# Editing a minibinder against Cytohesin 4

We start with a helical minibinder of 65 residues that has no reliably predicted position on its target, Cytohesin 4. Nothing here is measured in a lab: the structures are computed, and each effect is judged from the predicted interface.

Target sequence: MDLCHPEPAELSSGETEELQRIKWHRKQLLEDIQKLKDEIADVFAQIDCFESAEESRMAQKEKELCIGRKKFNMDPAKGIQYFIEHKLLTPDVQDIARFLYKGEGLNKTAIGTYLGERDPINLQVLQAFVDCHEFANLNLVQALRFREGASDLGFGG

Starting binder: SSAEARARLMREVLRYLAKYGDEDPDDDEILDALAGLVDELGIDPEEAREIVRRVARAYRRAGRQ

Co-folded model of the target and the binder:
């Protein structure tokens, strides 16, 4: 055909109206897609901000633990004081005993020196420390009891 | 009191282990080293053995994560 030319010059009035409706709907969908993309980006930005703040908080806590362990290994009483001041340890006998029993980064000689002090609170901590061995055995027994429902299984010790 | 005597023995067991723990003394070696103190405090020998056993066990297990 010699007249290869302009489309859509031969569209009917109904076809033109339908094309405009399709273009309008396409435009609305594209705008909706862009709005959703913007909302997703905003949500990811909020998540990144929260994760960065949490990482900074955990890093500070780890630094304070590291400092406190070094202080404890040089002078156990000062180390305990440091941990309490920085909210890494409560001045509760059981909490201190459990902390010493875990011993993460603590020198055994320093632990023995602290527990050997004559102060009344150190004696209470020593008594609780000796009993921590019995708590270490409970985790396995507690898991078996909860799974089987048995309450009369003996604890180690 | 009896509670104070036991507390003192517990402290001395820990001090012994903090000082000589590298030699890995067993419970009998600790009891022999502290026999004079046990007599001075008037603690029953079987009770003293149990105190040494519990304190030494806890000390040896500490820091094992």
């Amino acid at each position: 055909m010699d007249l290869c030319h302009p489309e859509p010059a031969e569209l009917s009035s109904g076809e033109t109206e339908e094309l405009q409706r399709i273009k309008w709907h396409r435009k609305q969908l594209l705008e909706d897609i862009q709005k959703l993309k913007d909302e997703i980006a905003d949500v990811f930005a909020q998540i990144d901000c929260f994760e960065s703040a949490e990482e900074s908080r955990m890093a500070q806590k780890e630094k304070e633990l590291c400092i406190g362990r070094k202080k404890f290994n040089m002078d156990p009483a000062k180390g305990i004081q440091y941990f309490i001041e920085h909210k890494l340890l409560t001045p509760d006998v059981q909490d201190i005993a459990r902390f010493l029993y875990k011993g993460e980064g603590l020198n055994k000689t320093a632990i023995g020196t602290y527990l050997g002090e004559r102060d009344p609170i150190n004696l209470q901590v020593l008594q609780a420390f000796v009993d921590c061995h019995e708590f270490a055995n409970l985790n396995l027994v507690q898991a078996l009891r909860f799974r089987e429902g048995a309450s009369d299984l003996g604890f180690g010790g | 009191s009896s509670a104070e005597a036991r507390a003192r023995l517990m402290r001395e067991v820990l001090r012994y282990l903090a000082k000589y723990g590298d030699e890995d003394p067993d419970d009998d070696e600790i009891l022999d080293a502290l026999a004079g103190l046990v007599d001075e405090l008037g603690i029953d020998p079987e009770e003293a053995r149990e105190i040494v056993r519990r304190v030494a066990r806890a000390y040896r297990r500490a820091g094992r994560q």

Each step makes one edit to the best binder so far, which we call the reference.

## Ala62→Val

What happens with Ala62→Val, in the loop after the binder's third helix? Predicted binding is improved, and this design becomes the reference. The binder now takes a defined position, with Val62 against the target's Lys108 and Phe129. Valine's extra methyl groups probably give it a nonpolar foothold on the aromatic ring and the lysine's hydrocarbon stem.

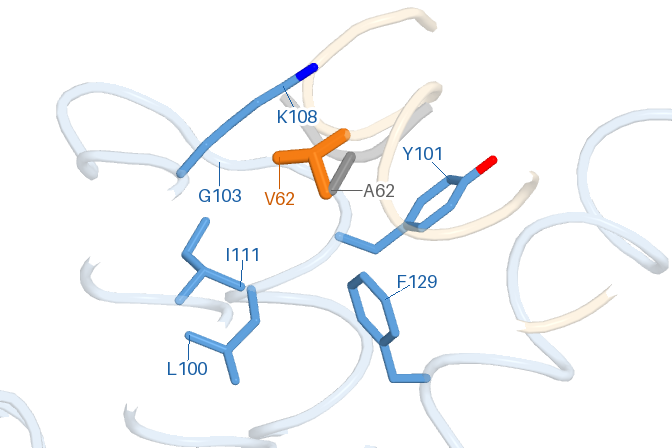
Ala62→Val, with the old side chain gray, the new one orange and target residues, including Lys108 and Phe129, blue. These views use one predicted model apiece and draw its polar contacts as dashes; a bond that most other predictions lack is treated as absent in the text.

## Arg61→Ala

Next door, at the end of helix 3, what does Arg61→Ala do? The predicted effect is positive, and the edit is carried forward. Arginine lies against the target's His133, whereas alanine meets its Tyr101. Elsewhere, binder Met10 gains a contact with target Gln127, while binder Ala18 loses one with target Thr109. A small side chain may let the binder settle more comfortably.

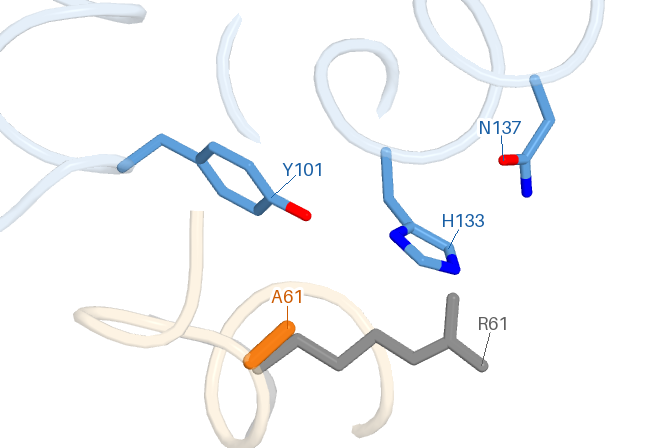
Arg61→Ala, with target Tyr101, His133 and Asn137.

## Ala61→Lys

And if Ala61→Lys returns a positive charge to that position? Predicted binding is greatly reduced, so alanine stays. In place of a defined contact with target Tyr101, we have a binder whose whole placement is uncertain. Both long, charged residues do worse than alanine here, suggesting limited room, though the contacts do not explain why lysine is so disruptive.

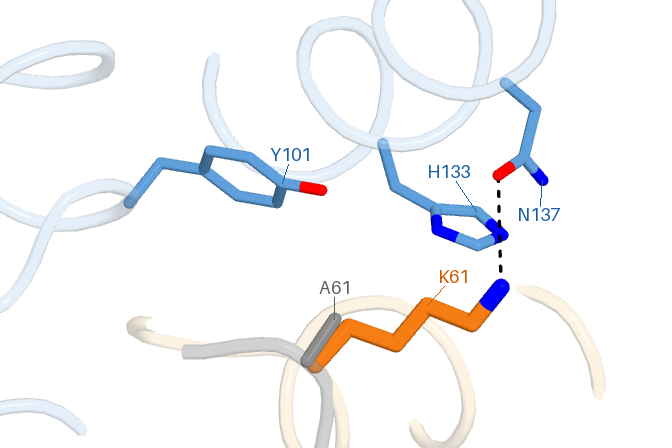
Ala61→Lys, beside target Tyr101, His133 and Asn137.

## Tyr59→Glu

How does Tyr59→Glu fare in helix 3? It is predicted to be very damaging and is dropped. Tyrosine rests against target Lys108 and hydrogen-bonds with it, using the backbone of each residue. You might expect glutamate to pair with that lysine, but no dependable complex emerges. An opposite charge apparently cannot replace the ring and its hydroxyl.

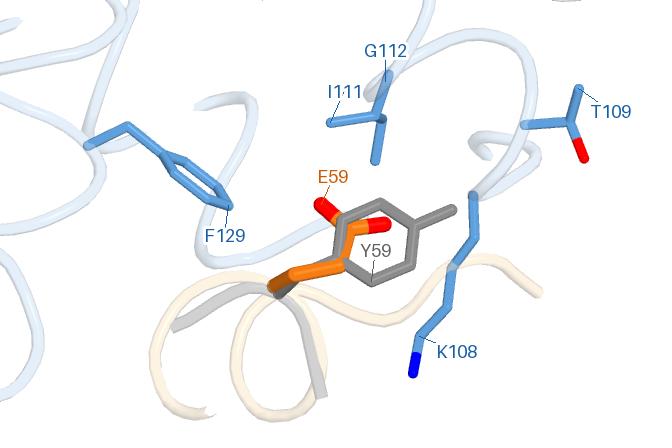
Tyr59→Glu laid onto the reference pose, with target Lys108, Gly112 and Phe129.

## Ala58→Val

What about Ala58→Val, one residue earlier? The predicted effect is strongly negative, and the reference stands. Alanine's methyl group nestles against target Phe129 and Val130; with valine, the binder has no settled position. The patch is hydrophobic, but it may be too tight for a branched side chain.

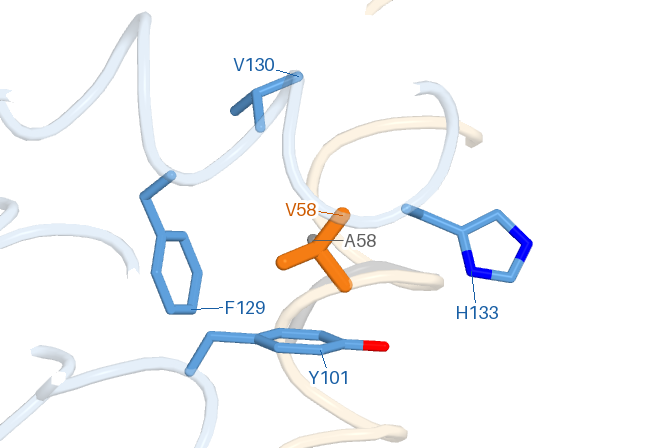
Ala58→Val, with target Phe129, Val130 and His133.

## Val62→Arg

Back in the loop, what follows from Val62→Arg? Predicted binding is sharply reduced, so we keep valine. Its contacts with target Lys108 and Phe129 give way to an uncertain complex. Arginine would bring a long, positive side chain beside a lysine, probably a poor substitute for compact nonpolar packing.

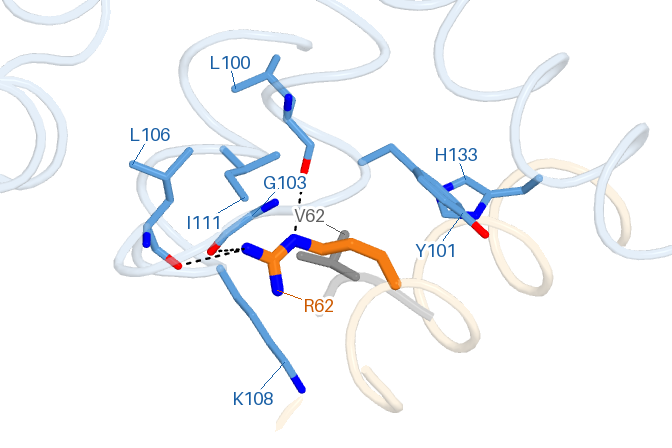
Val62→Arg, with target Tyr101, Lys108 and Ile111.

## Gly63→Ala

What does one added methyl group do in Gly63→Ala? This loop edit is predicted to be highly damaging, and glycine remains. The glycine backbone hydrogen-bonds to the backbones of target Tyr101 and Lys102, while the alanine variant cannot be placed reliably. Those bonds may require a close approach, or a backbone bend that glycine adopts more easily.

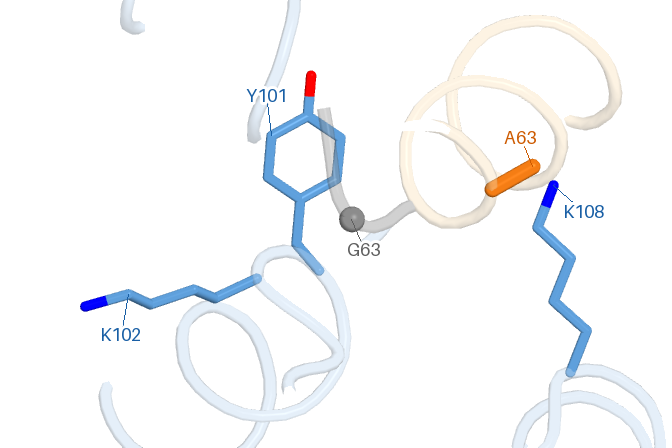
Gly63→Ala laid onto the reference pose, with target Tyr101, Lys102 and Lys108.

## Arg60→Met

What happens when Arg60→Met removes a charge from helix 3? Predicted binding is essentially unchanged, and the reference keeps arginine. Arg60 hydrogen-bonds to target Lys108 through its backbone, whereas methionine only grazes that residue. Binder Ala58 gains contact with target His133, and binder Val62 loses contact with target Lys108. These shifts may roughly cancel.

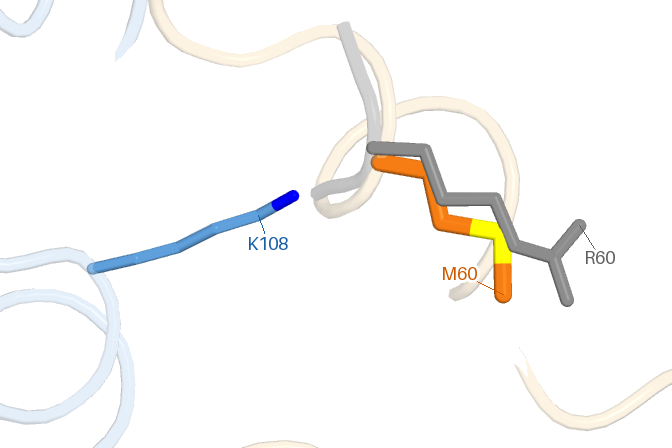
Arg60→Met, beside target Lys108.

## Ala58→Gly

Suppose Ala58→Gly takes a side chain away altogether: what then? The predicted effect is large and negative, so the edit is discarded. No methyl remains to meet target Phe129 and Val130, and the binder's position becomes uncertain. Lost packing could be responsible, as could glycine's tendency to loosen a helix.

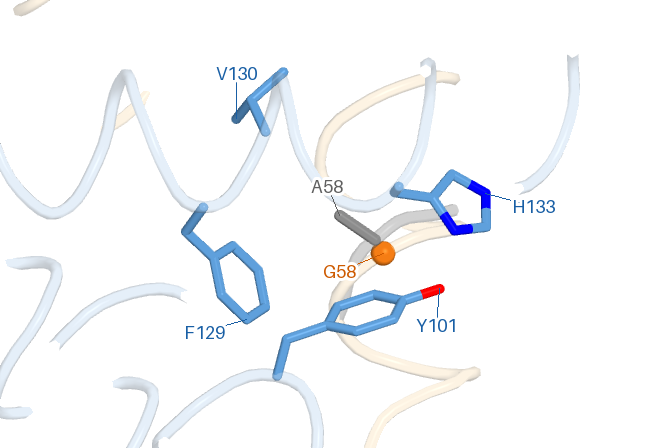
Ala58→Gly, with target Tyr101, Phe129 and Val130.

## Ala58→Phe

How about an aromatic ring there, with Ala58→Phe? Predicted binding is severely reduced, and alanine is retained. The fit against target Phe129 and Val130 is again replaced by no clear arrangement. With glycine, valine and phenylalanine all far behind, we can infer a space about the size of one methyl group.

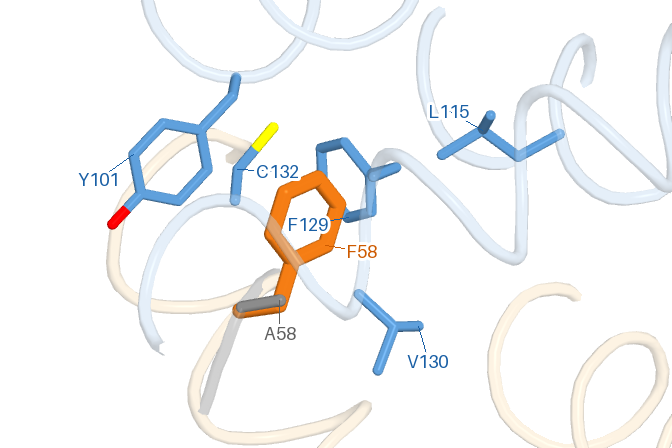
Ala58→Phe laid onto the reference pose, with target Leu115, Phe129 and Val130.

## Arg11→Lys

Turning to helix 1, what do you expect from Arg11→Lys? The predicted effect is negative, so arginine stays. It lies along target Gly116 and Arg118, despite the latter's like charge. Lysine instead hydrogen-bonds to the backbone of target Glu117 and Arg118 and touches Glu117 and Leu123. Binder Arg8 also comes near target Arg118, a possible repulsion. New hydrogen bonds need not make a better interface.

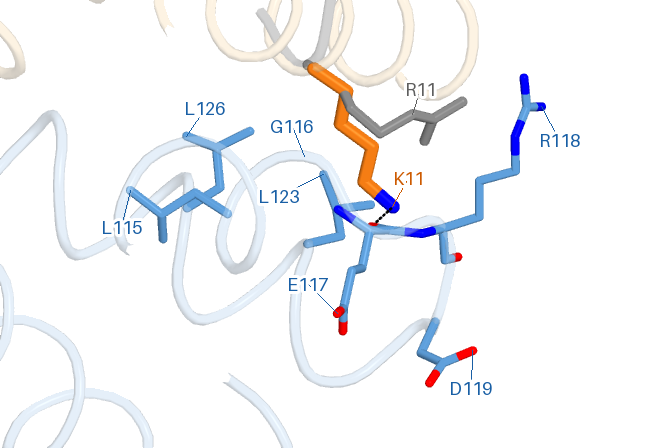
Arg11→Lys, with target Gly116, Glu117, Arg118 and Leu123.

## Ala7→Val

One helical turn earlier, how does Ala7→Val turn out? It is predicted to be severely damaging and is not kept. Alanine touches target Leu123, but with valine no trustworthy placement is found. As at binder position 58, branching may crowd a close contact, and valine is also less suited to helices.

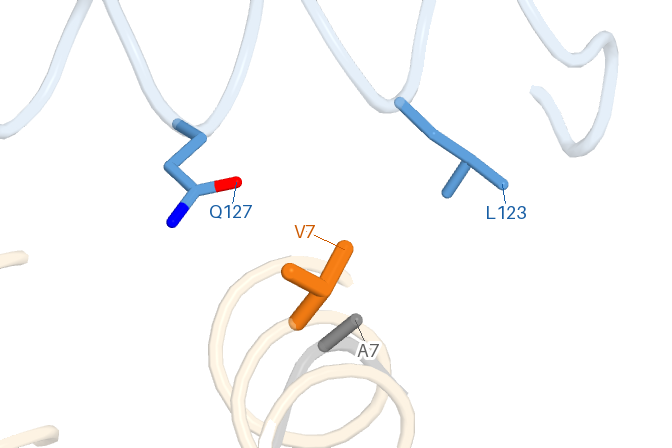
Ala7→Val, with target Leu123 and Gln127.

## Arg11→Ala

What comes of shortening a side chain with Arg11→Ala? Predicted binding is reduced, and the reference holds. Where arginine rests on target Gly116 and Arg118, alanine merely brushes Gly116, Leu123 and Leu126. Binder Glu12 gains a salt bridge to target Arg118, but binder Arg8 approaches that same positive charge, and binder Ala7 loses target Leu123. The new bridge seems not to cover these costs.

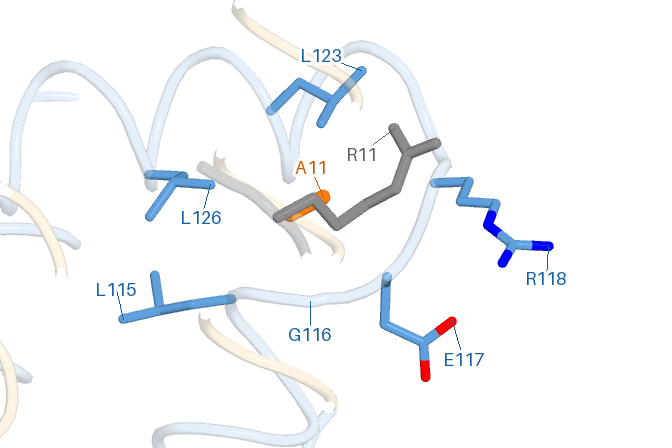
Arg11→Ala, with target Gly116, Arg118, Leu123 and Leu126.

## Arg11→Asp

And reversing the charge, with Arg11→Asp? The predicted effect is strongly negative, leaving arginine in place. Aspartate could in principle attract target Arg118, yet the binder loses its defined position. Since lysine, alanine and aspartate all fall short, arginine's reach and flat end against target Gly116 and Arg118 probably matter more than charge matching.

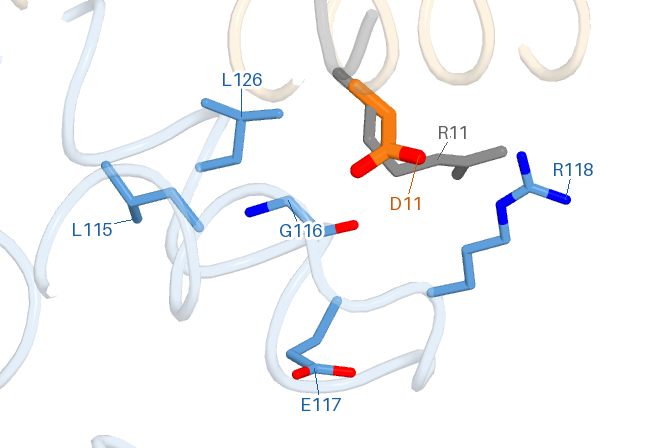
Arg11→Asp, with target Gly116, Glu117 and Arg118.

## Leu14→Val

Further along helix 1, what does Leu14→Val do? Predicted binding is greatly improved, making this the new reference. Leucine contacts target Gly112, Leu115 and Leu126; valine keeps both leucines and releases Gly112. In this design, binder Tyr59 also reaches target Gly112. The shorter side chain may let the surfaces fit more closely, although the contacts alone do not explain so large a gain.

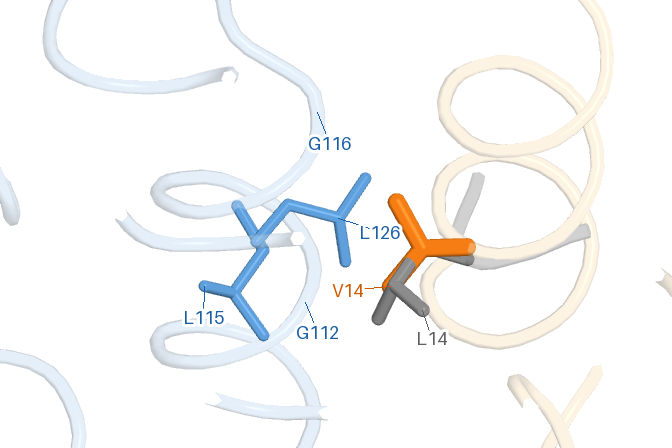
Leu14→Val, with target Gly112, Leu115 and Leu126.

## Arg15→Leu

What of its neighbour, with Arg15→Leu? The edit is predicted to be tolerated, with no clear gain, so it is not adopted. Either side chain lies against target Gly116, and binder Ala18 adds a backbone hydrogen bond to target Thr109. Covering this glycine apparently does not require a charge.

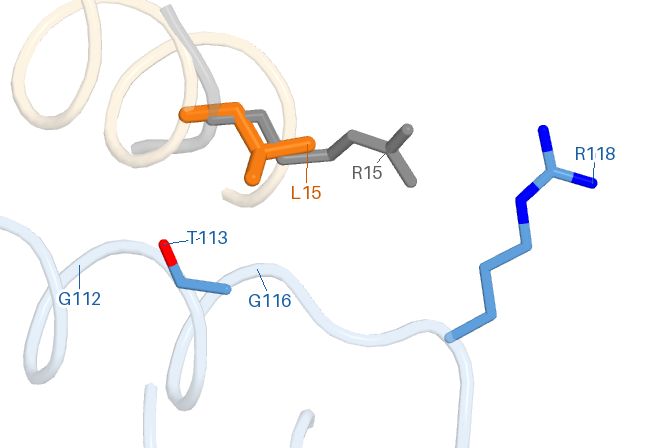
Arg15→Leu, with target Thr113, Gly116 and Arg118.

## Tyr59→Ile

How does helix 3 respond to Tyr59→Ile? Predicted binding is much reduced, and tyrosine stays. Isoleucine touches target Phe129 but gives up tyrosine's hydrogen bonds to target Lys108 and its packing with Lys108 and Gly112. Binder Ala61 also loses target Tyr101 and His133, and binder Gly63 loses its backbone bond to Tyr101. Tyrosine thus appears to hold this whole end of the binder in place.

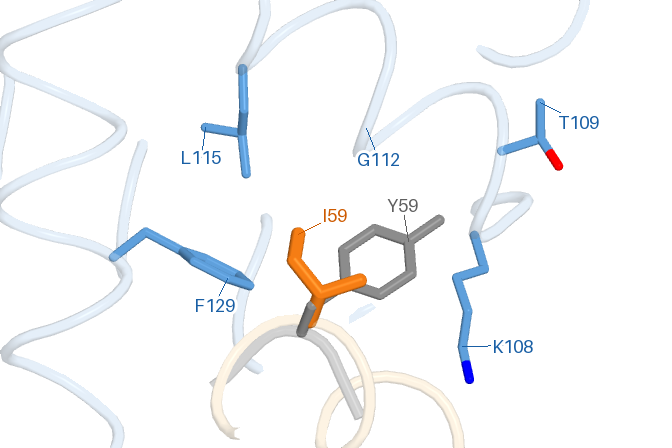
Tyr59→Ile, with target Lys108, Gly112 and Phe129.

## Tyr59→Lys

What if Tyr59→Lys supplies a flexible hydrogen-bond donor? This is predicted to be very damaging, and the reference is retained. Tyrosine's hold on target Lys108 and Gly112 gives way to an unresolved placement. Charge repulsion may contribute, but acidic, nonpolar and basic replacements all fare badly, which points to tyrosine's particular shape and hydroxyl.

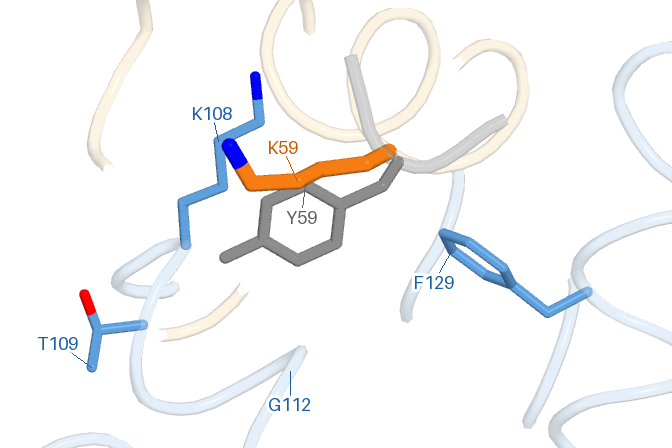
Tyr59→Lys laid onto the reference pose, with target Lys108, Thr109 and Gly112.

## Asp32→Arg

What does a charge reversal in helix 2, Asp32→Arg, bring? Predicted binding is about the same, and aspartate is kept. Neither residue makes a lasting contact with the target, which probably explains why such a large chemical change matters so little.

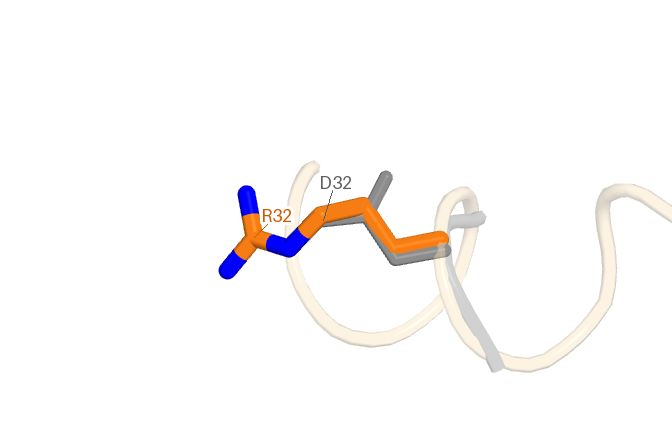
Asp32→Arg, with no target residue near enough to be drawn.

## The resulting design

The best design carries Ala62→Val, Arg61→Ala and Leu14→Val. Its predicted binding is greatly improved over the start, and its interface is modelled with confidence.

Final binder: SSAEARARLMREVVRYLAKYGDEDPDDDEILDALAGLVDELGIDPEEAREIVRRVARAYRAVGRQ

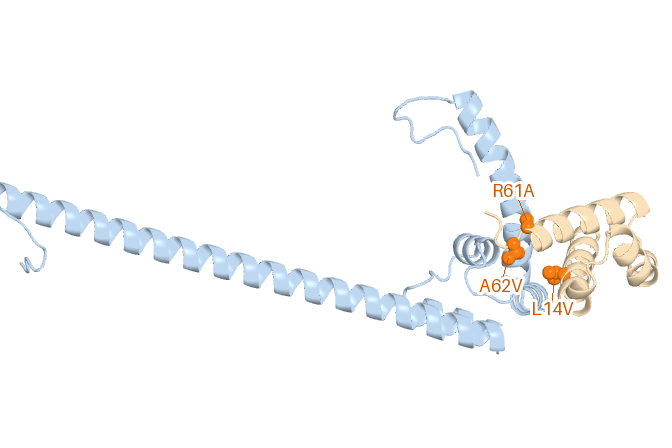
The final complex, with the target pale blue, the binder pale orange and the side chains of Val14, Ala61 and Val62 as orange spheres.

## What does this target want from a binder?

The predictions favor compact nonpolar side chains on helices 1 and 3 and the following loop. On helix 1, Ala7 meets target Leu123, Val14 meets target Leu115 and Leu126, and Ala18 covers target Gly112. At the other end, binder Ala58 fits against target Phe129, Val130 and His133, binder Ala61 against target Tyr101 and His133, and binder Val62 against target Phe129.

They also favor specific residues around that core: binder Tyr59 for packing and hydrogen bonding at target Lys108, binder Gly63 for backbone pairing with target Tyr101, and binder Arg11 for reaching along target Gly116 and Arg118. The binder's Met10, Arg54 and Val55 all touch target Val130, and Arg54 forms salt bridges with target Asp131 and Glu134, though no step tests these positions. Binder positions 15, 32 and 60 each tolerate the one replacement tried.

In the binder, the predictions argue against enlarging Ala7, Ala58 or Gly63, stripping the methyl from Ala58, putting long positive side chains at 61 or 62, and replacing Tyr59 or Arg11 merely to match a nearby charge.